# Side-chain replacements in a nanobody against an ATP synthase alpha domain

The starting design was a 126-residue nanobody modelled against a largely helical sequence from a metagenomic protein containing an ATP synthase alpha subunit C-terminal domain.

Target sequence: MSVEEQIAILYCGTEGLLADVPLEKVSTFEKNFLQTLELNHRTDVLDKLKNGVINDDVTKIMETVAADTIKQL

Starting nanobody: EVQLVESGGGLVQPGGSLRLSCAASGRTSSIAVMAWFRQAPGQEREFVAGIFIRDGSTLYADSVRGRFTNSRDNSKNTLYLQMNSLRAEDTAVYYCAALTIRYDSSTGERRVELYWGQGTLVTVSS

Predicted complex (target, then binder):
């Protein structure tokens, strides 16, 4: 797991985005969430996280992807 | 705006223990997560352990679970990593990181920033 991927997961935890995710599904959420970010949001989320740039655009995408990922669990 | 200083690295034998410290200063009230990462020669930086400031809950990489303990001194904004049962593969530069979150009242935007310390070297060798 890269630094930018771990930062994305920590953001989800600190903002309570996983509150409704059962403990046994947390690892599946993490895998699917990060896969979506890598495939669809490398430049507008992950690369920005790697460079320390975390503005509202970045966080809103992460929140949206997290919500969509939770729906598909 | 947040400064992180690691200490406590050194040379230790396999099976030994070390305790790392990370002192945070500056605008520390905005810190939401404090974490340890490490980087071995020729490898990418990897997560080791983190602690959520609001509730004190902790996360660990699988490779260190049961051997490393993350803790925090609430009064000093200091993060500790107790490393037990050290192995040669634990040799790395250990970095402290802080994720800050604050609200910019002028724009209504949430600002999230990532801060790193300079690193402290841990060598596990006989």

Both chains are numbered sequentially, without an antibody numbering scheme. All structures and binding outcomes here were predicted by computation, and none was measured.

The nanobody lay along the target's first helix. Its framework residues F37, R45, F47 and W116 gathered around target V3 and Q6. Further along, V33 in CDR1 met target L10, and F52 in CDR2 covered target L10, G13 and T14. From CDR3, L114 rested on target I7, V112 on target I54 and E109 on target D56, while R110 formed salt bridges with target E15 and E63.

Each design was built on the best one so far, the baseline, and compared with it. All replacements were in the nanobody.

## Design 1: L114→V

L114→V was predicted to bind far worse. The CDR3 leucine had nestled against target I7, and the variant could not be placed reliably on the target. Valine is shorter and branches nearer the backbone, so it may have fitted this hydrophobic spot poorly. The baseline stayed unchanged.

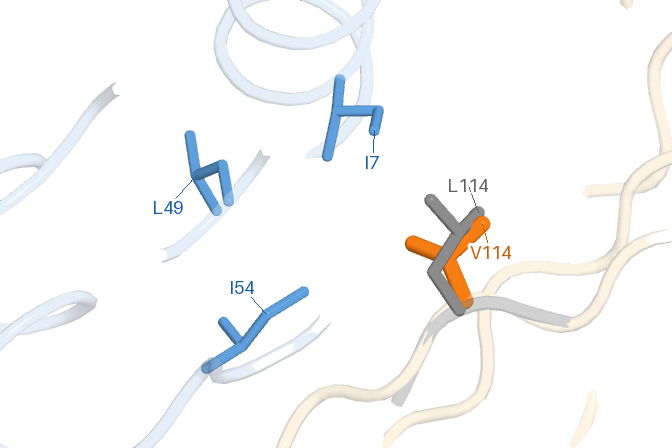
L114→V is overlaid on the earlier pose near target I7, L49 and I54, with the old side chain gray, the new one orange and target residues blue. In every panel, a dashed line is a polar contact in that particular model; a bond that most other predictions lack is treated as absent in the text.

## Design 2: V33→H and V112→F

With V33→H and V112→F, predicted affinity was lower. V33 had contacted target L10, and V112 had met target I54 through both packing and a backbone hydrogen bond. No trustworthy binding arrangement emerged. Either ring could have crowded its site, and neither was kept.

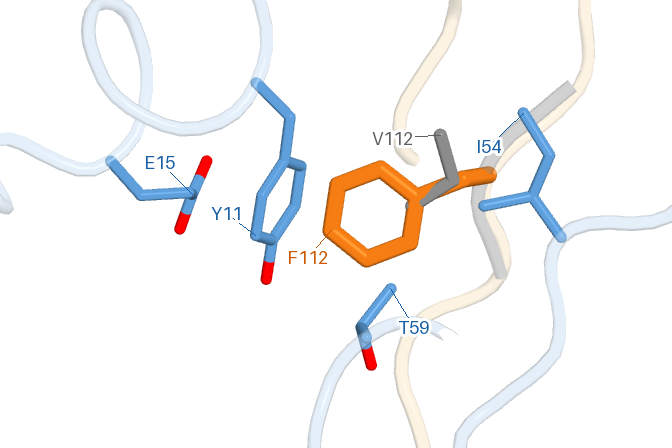
V112→F is overlaid on the earlier pose beside target Y11, E15, I54 and T59.

## Design 3: L59→R and E109→Y

The pair L59→R and E109→Y was predicted to diminish binding and was dropped. L59 in CDR2 had only grazed target L10, while E109 lay against target D56. Removing an acid from beside another acid might seem helpful, but arginine also brought charge toward a hydrophobic residue. The variant's placement was too uncertain to separate these effects.

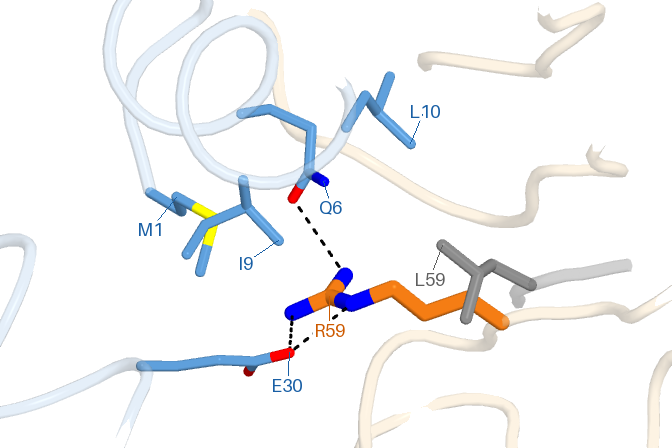
L59→R is shown with target M1, Q6, I9, L10 and E30.

## Design 4: A35→V

A35→V was predicted to be tolerated, leaving binding about the same. The CDR1 alanine had no steady contact with the target, whereas valine reached target L10. Meanwhile, nanobody F37 lost its contact with target Q6, which may have offset the gain. The starting design remained the baseline.

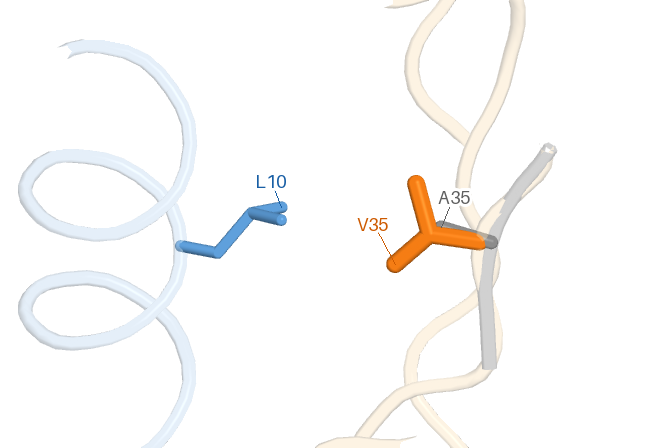
A35→V is shown next to target L10.

## Design 5: V33→K and L114→R

Together, V33→K and L114→R were predicted to be severely damaging. The original side chains had made hydrophobic contacts with target L10 and I7, respectively, and the variant found no dependable position. Burying charge without a partner is costly, a plausible problem at both sites. Both replacements were discarded.

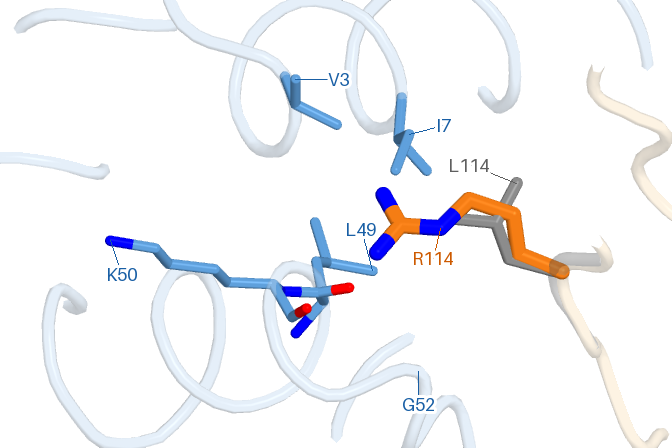
L114→R is overlaid on the earlier pose among target V3, I7, L49, K50 and G52.

## Design 6: R54→K and V112→I

The design carrying R54→K and V112→I was inferior by the score. Nanobody R54, in CDR2, had brushed target T14, and V112 had sat against target I54. Both replacements preserved chemical character, yet the modelled complex became uncertain. The contacts did not reveal why, and the baseline held.

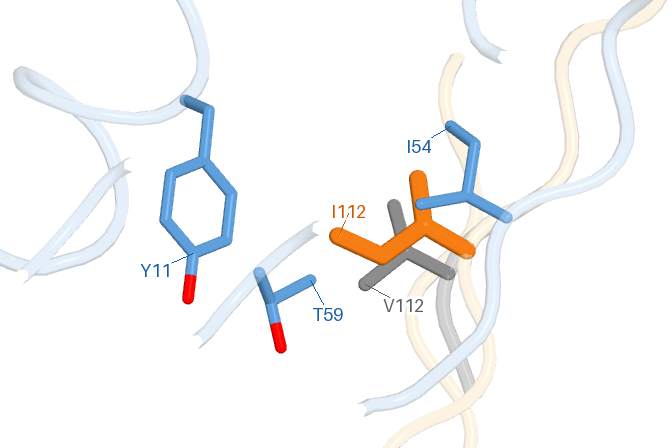
V112→I is shown with target Y11, I54 and T59.

## Design 7: V33→N

On its own, V33→N was predicted to bind worse and was not retained. Valine had offered target L10 a nonpolar surface, and with asparagine the model gave no reliable complex. An amide needs hydrogen-bond partners, which a leucine side chain cannot supply, so polarity was a likely liability.

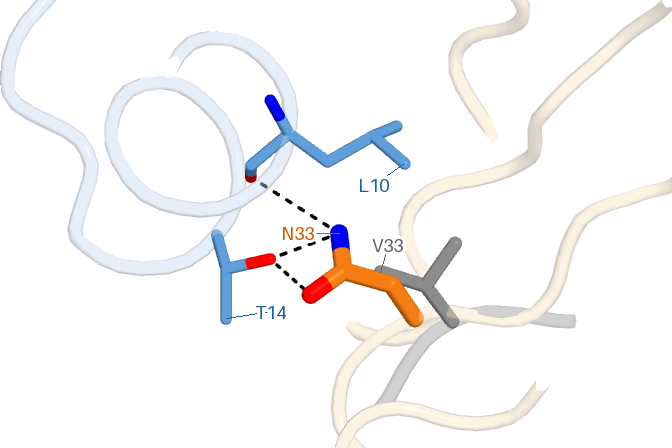
V33→N is shown beside target L10 and T14.

## Design 8: L59→S and V112→A

Predicted affinity fell with L59→S and V112→A. Both removed hydrophobic bulk, one at the edge of target L10 and the other against target I54, and the binding arrangement was unresolved. Larger and smaller residues at nanobody position 112 had now fared poorly, though always alongside another replacement. Valine stayed, as did L59.

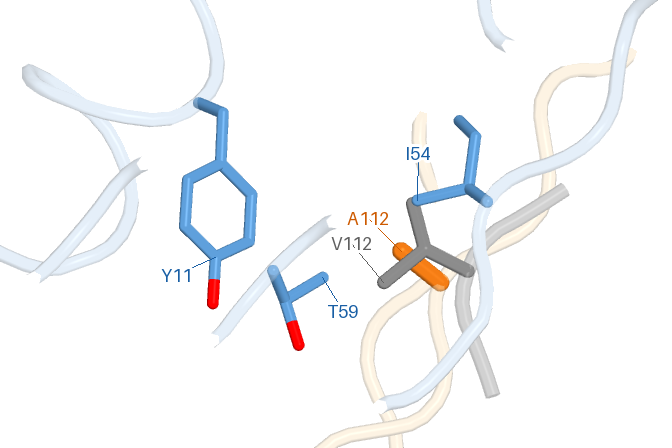
V112→A is shown with target Y11, I54 and T59.

## Design 9: A35→V and F52→Y

Combining A35→V with F52→Y was predicted to boost binding. Tyrosine covered target L10, G13 and T14, as phenylalanine had, while V35 lightly touched L10. Nanobody F47 also gained a backbone hydrogen bond with target M1.

Because A35→V alone had made little difference, tyrosine probably supplied the benefit, by itself or in concert with valine. Its ring preserved the packing, but no specific contact explained the value of its hydroxyl. This design became the baseline.

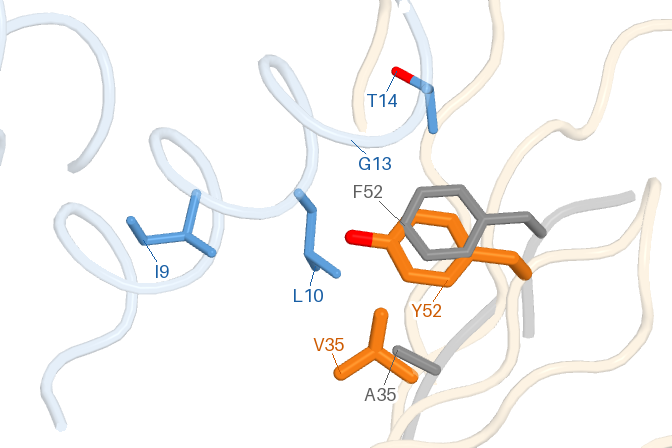
F52→Y and A35→V are shown with target I9, L10, G13 and T14.

## Design 10: V33→T and L114→F

V33→T with L114→F was predicted to bind much worse and was set aside. Threonine put a hydroxyl where valine had met target L10, and phenylalanine put a rigid ring where leucine had met target I7. With no credible placement for the variant, polarity and crowding both remained possible causes.

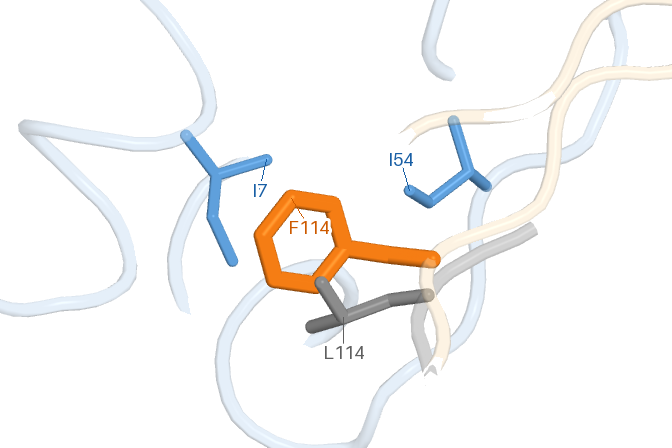
L114→F is shown beside target I7 and I54.

## Design 11: I101→V and R110→S

For I101→V and R110→S, predicted affinity was far lower. I101 in CDR3 had only skimmed target T14 and E15. R110, by contrast, had hydrogen-bonded to target Y11 and formed salt bridges with target E15 and E63. The variant lacked a reliable pose, and serine, short and uncharged, was the likelier cause. The pair was not carried forward.

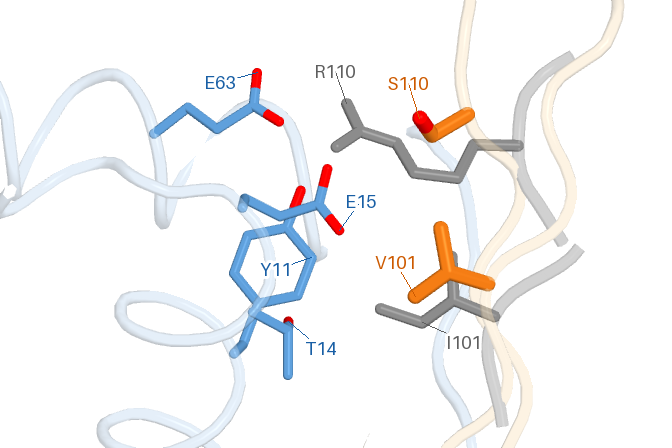
R110→S and I101→V are shown with target Y11, T14, E15 and E63.

## Design 12: Y52→F and L99→M

Making Y52→F and L99→M was predicted to weaken binding. Phenylalanine retained the contacts with target L10, G13 and T14. In CDR3, methionine pressed against target L10 and T14, where leucine had only brushed target I7, Y11 and I54. The backbone bond from nanobody F47 to target M1 disappeared. The result fitted a preference for tyrosine, although methionine could have contributed, and the baseline kept Y52 and L99.

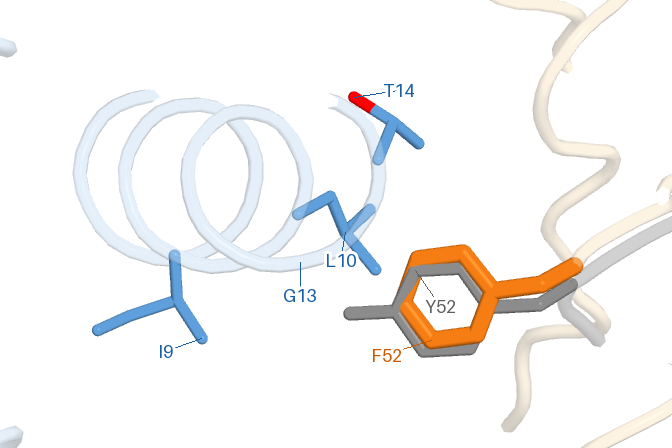
Y52→F is shown over target I9, L10, G13 and T14.

## Design 13: Y52→R and L59→I

Y52→R and L59→I together were far inferior by the score. Y52 had covered target L10, G13 and T14, while L59 had made glancing contact with target Q6 and L10. The variant could not be positioned with confidence. Exchanging a ring for a flexible, charged chain seemed the greater disruption, though it was not isolated. Neither replacement was kept.

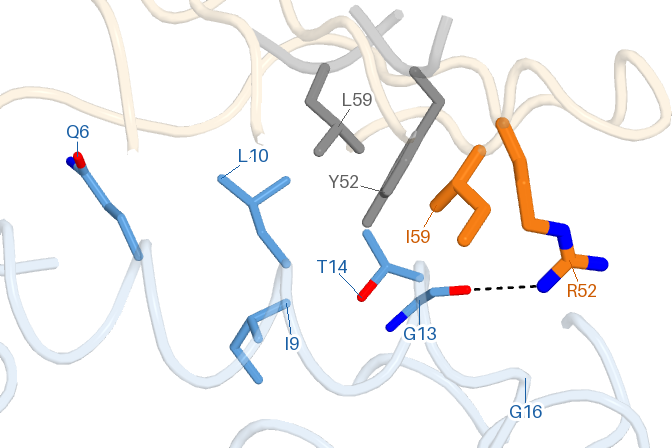
Y52→R and L59→I are shown with target Q6, I9, L10, G13, T14 and G16.

## Design 14: R110→K

R110→K was predicted to be advantageous and entered the baseline. Lysine preserved the hydrogen bond to target Y11 and the salt bridges with target E15 and E63. It gave up arginine's packing against E15, but leaned on Y11 and made a backbone hydrogen bond with target D56. Its slimmer tip may have delivered the same charge with a better fit. The gain came despite losing the bond between nanobody F47 and target M1.

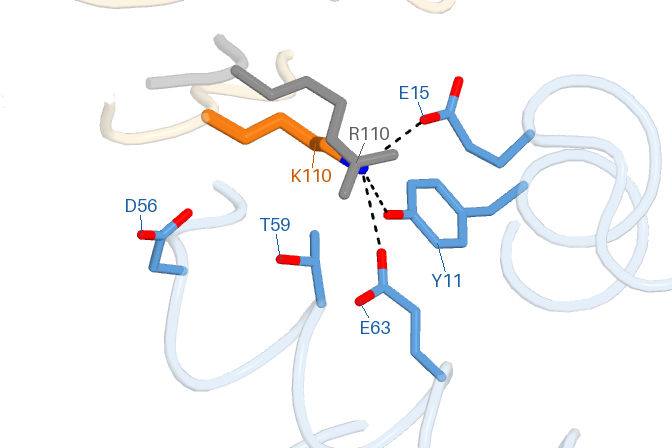
R110→K is shown among target Y11, E15, D56, T59 and E63.

## Design 15: Y52→E and E113→L

Predicted affinity dropped sharply with Y52→E and E113→L, so the baseline stood. Glutamate hydrogen-bonded to target T14 but lost the ring's packing across target L10, G13 and T14. In CDR3, leucine contacted target V53, whereas E113 had just grazed target G52. These new contacts probably could not repay the loss of a broad aromatic surface.

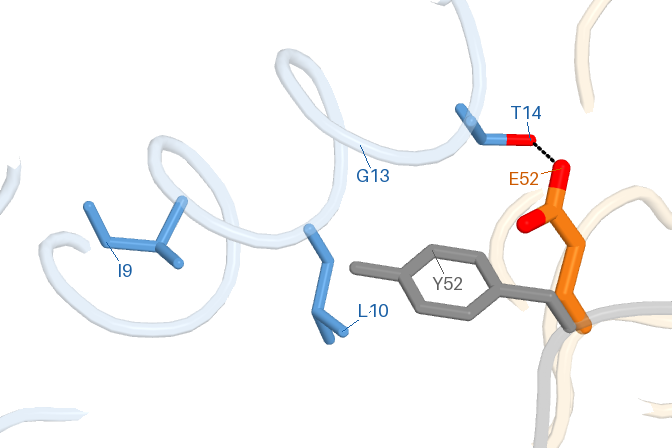
Y52→E is shown with target I9, L10, G13 and T14.

## Design 16: V33→A and I101→V

The combination of V33→A and I101→V was predicted to bind better and became the baseline. Alanine only lightly touched target L10 and T14, where valine had packed, and V101 retained isoleucine's contact with target E15. Elsewhere in the nanobody, L99 settled against target L10, and F47 both packed against target M1 and regained its backbone bond, while K110 lost its packing against target Y11.

Trimming these side chains may have let their neighbors seat more closely, though neither replacement could be credited alone. The result also strengthened the suspicion that R110→S had caused the loss in design 11.

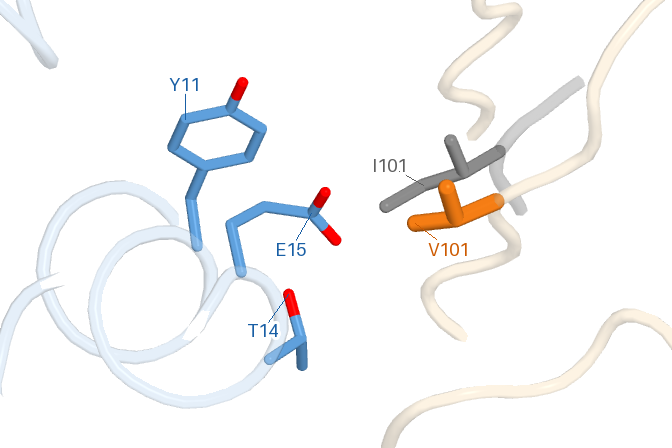
I101→V is shown beside target Y11, T14 and E15.

## Design 17: E113→W and L114→V

E113→W with L114→V was predicted to diminish binding greatly. Tryptophan merely brushed target G52, as glutamate had brushed target I54, and V114 still contacted target I7. Nanobody E109 and K110 gained contacts with target D56, while F47 lost its packing against target M1. These shifts did little to explain so large a drop, but L114→V alone had also been very damaging in the predictions. Both replacements were dropped.

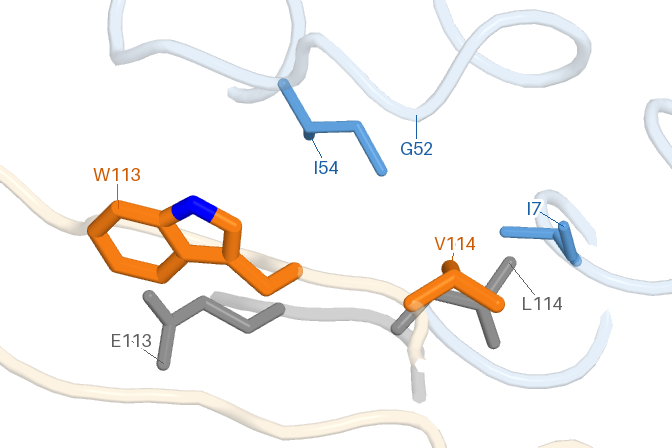
L114→V and E113→W are shown with target I7, G52 and I54.

## Design 18: L114→I

With L114→I, the nanobody was predicted to bind worse, and leucine was retained. Isoleucine kept the contact with target I7 and added target I54. Nanobody E109 also packed against target D56, and K110 against target Y11. The added contacts did not explain the loss. Isoleucine, like valine, branches close to the backbone, which suggested that shape mattered here as well as hydrophobicity.

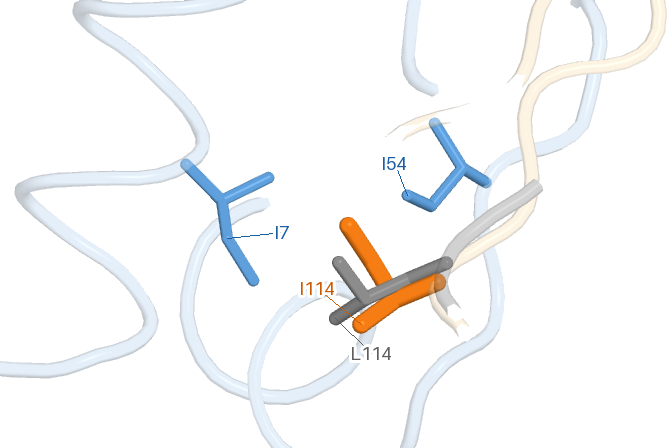
L114→I is shown beside target I7 and I54.

## The final design

The best overall was design 16, carrying V33→A, A35→V, F52→Y, I101→V and R110→K. It was predicted to bind far better than the starting nanobody, and its interface was modelled with confidence.

Final nanobody: EVQLVESGGGLVQPGGSLRLSCAASGRTSSIAAMVWFRQAPGQEREFVAGIYIRDGSTLYADSVRGRFTNSRDNSKNTLYLQMNSLRAEDTAVYYCAALTVRYDSSTGEKRVELYWGQGTLVTVSS

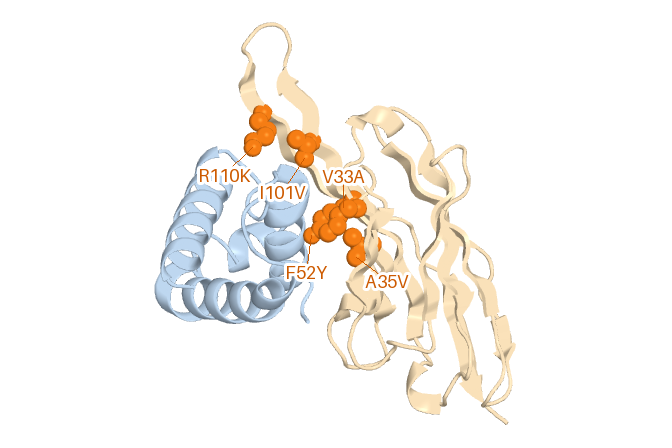
The final complex is shown with the target pale blue, the nanobody pale orange and the side chains that differ from the start as orange spheres.

## What this target wants from a binder

The predictions favored close nonpolar packing along the target's first helix, with a positive charge at its far end. Nanobody position 52 suited an aromatic ring, preferably tyrosine, across target L10, G13 and T14, with V35 and L99 also meeting L10. Position 114 favored leucine against target I7. Position 110 favored a long, positive side chain reaching target Y11, E15 and E63, with lysine ahead of arginine.

Small nonpolar residues suited nanobody positions 33 and 101, on evidence from a joint replacement. Valine remained the best-supported choice at 112, against target Y11 and I54. The framework contacts, from F37, R45, F47 and W116 around target M1, V3 and Q6 and from E44 to target K50, were never tested by replacement.

The predictions argued against polar or bulky residues at nanobody position 33, charge at 52, loss of charge at 110 and any of the tested substitutes for L114, although several of these warnings rested on paired replacements. They favored side chains that fitted their sites, and added contacts alone did not ensure higher predicted affinity.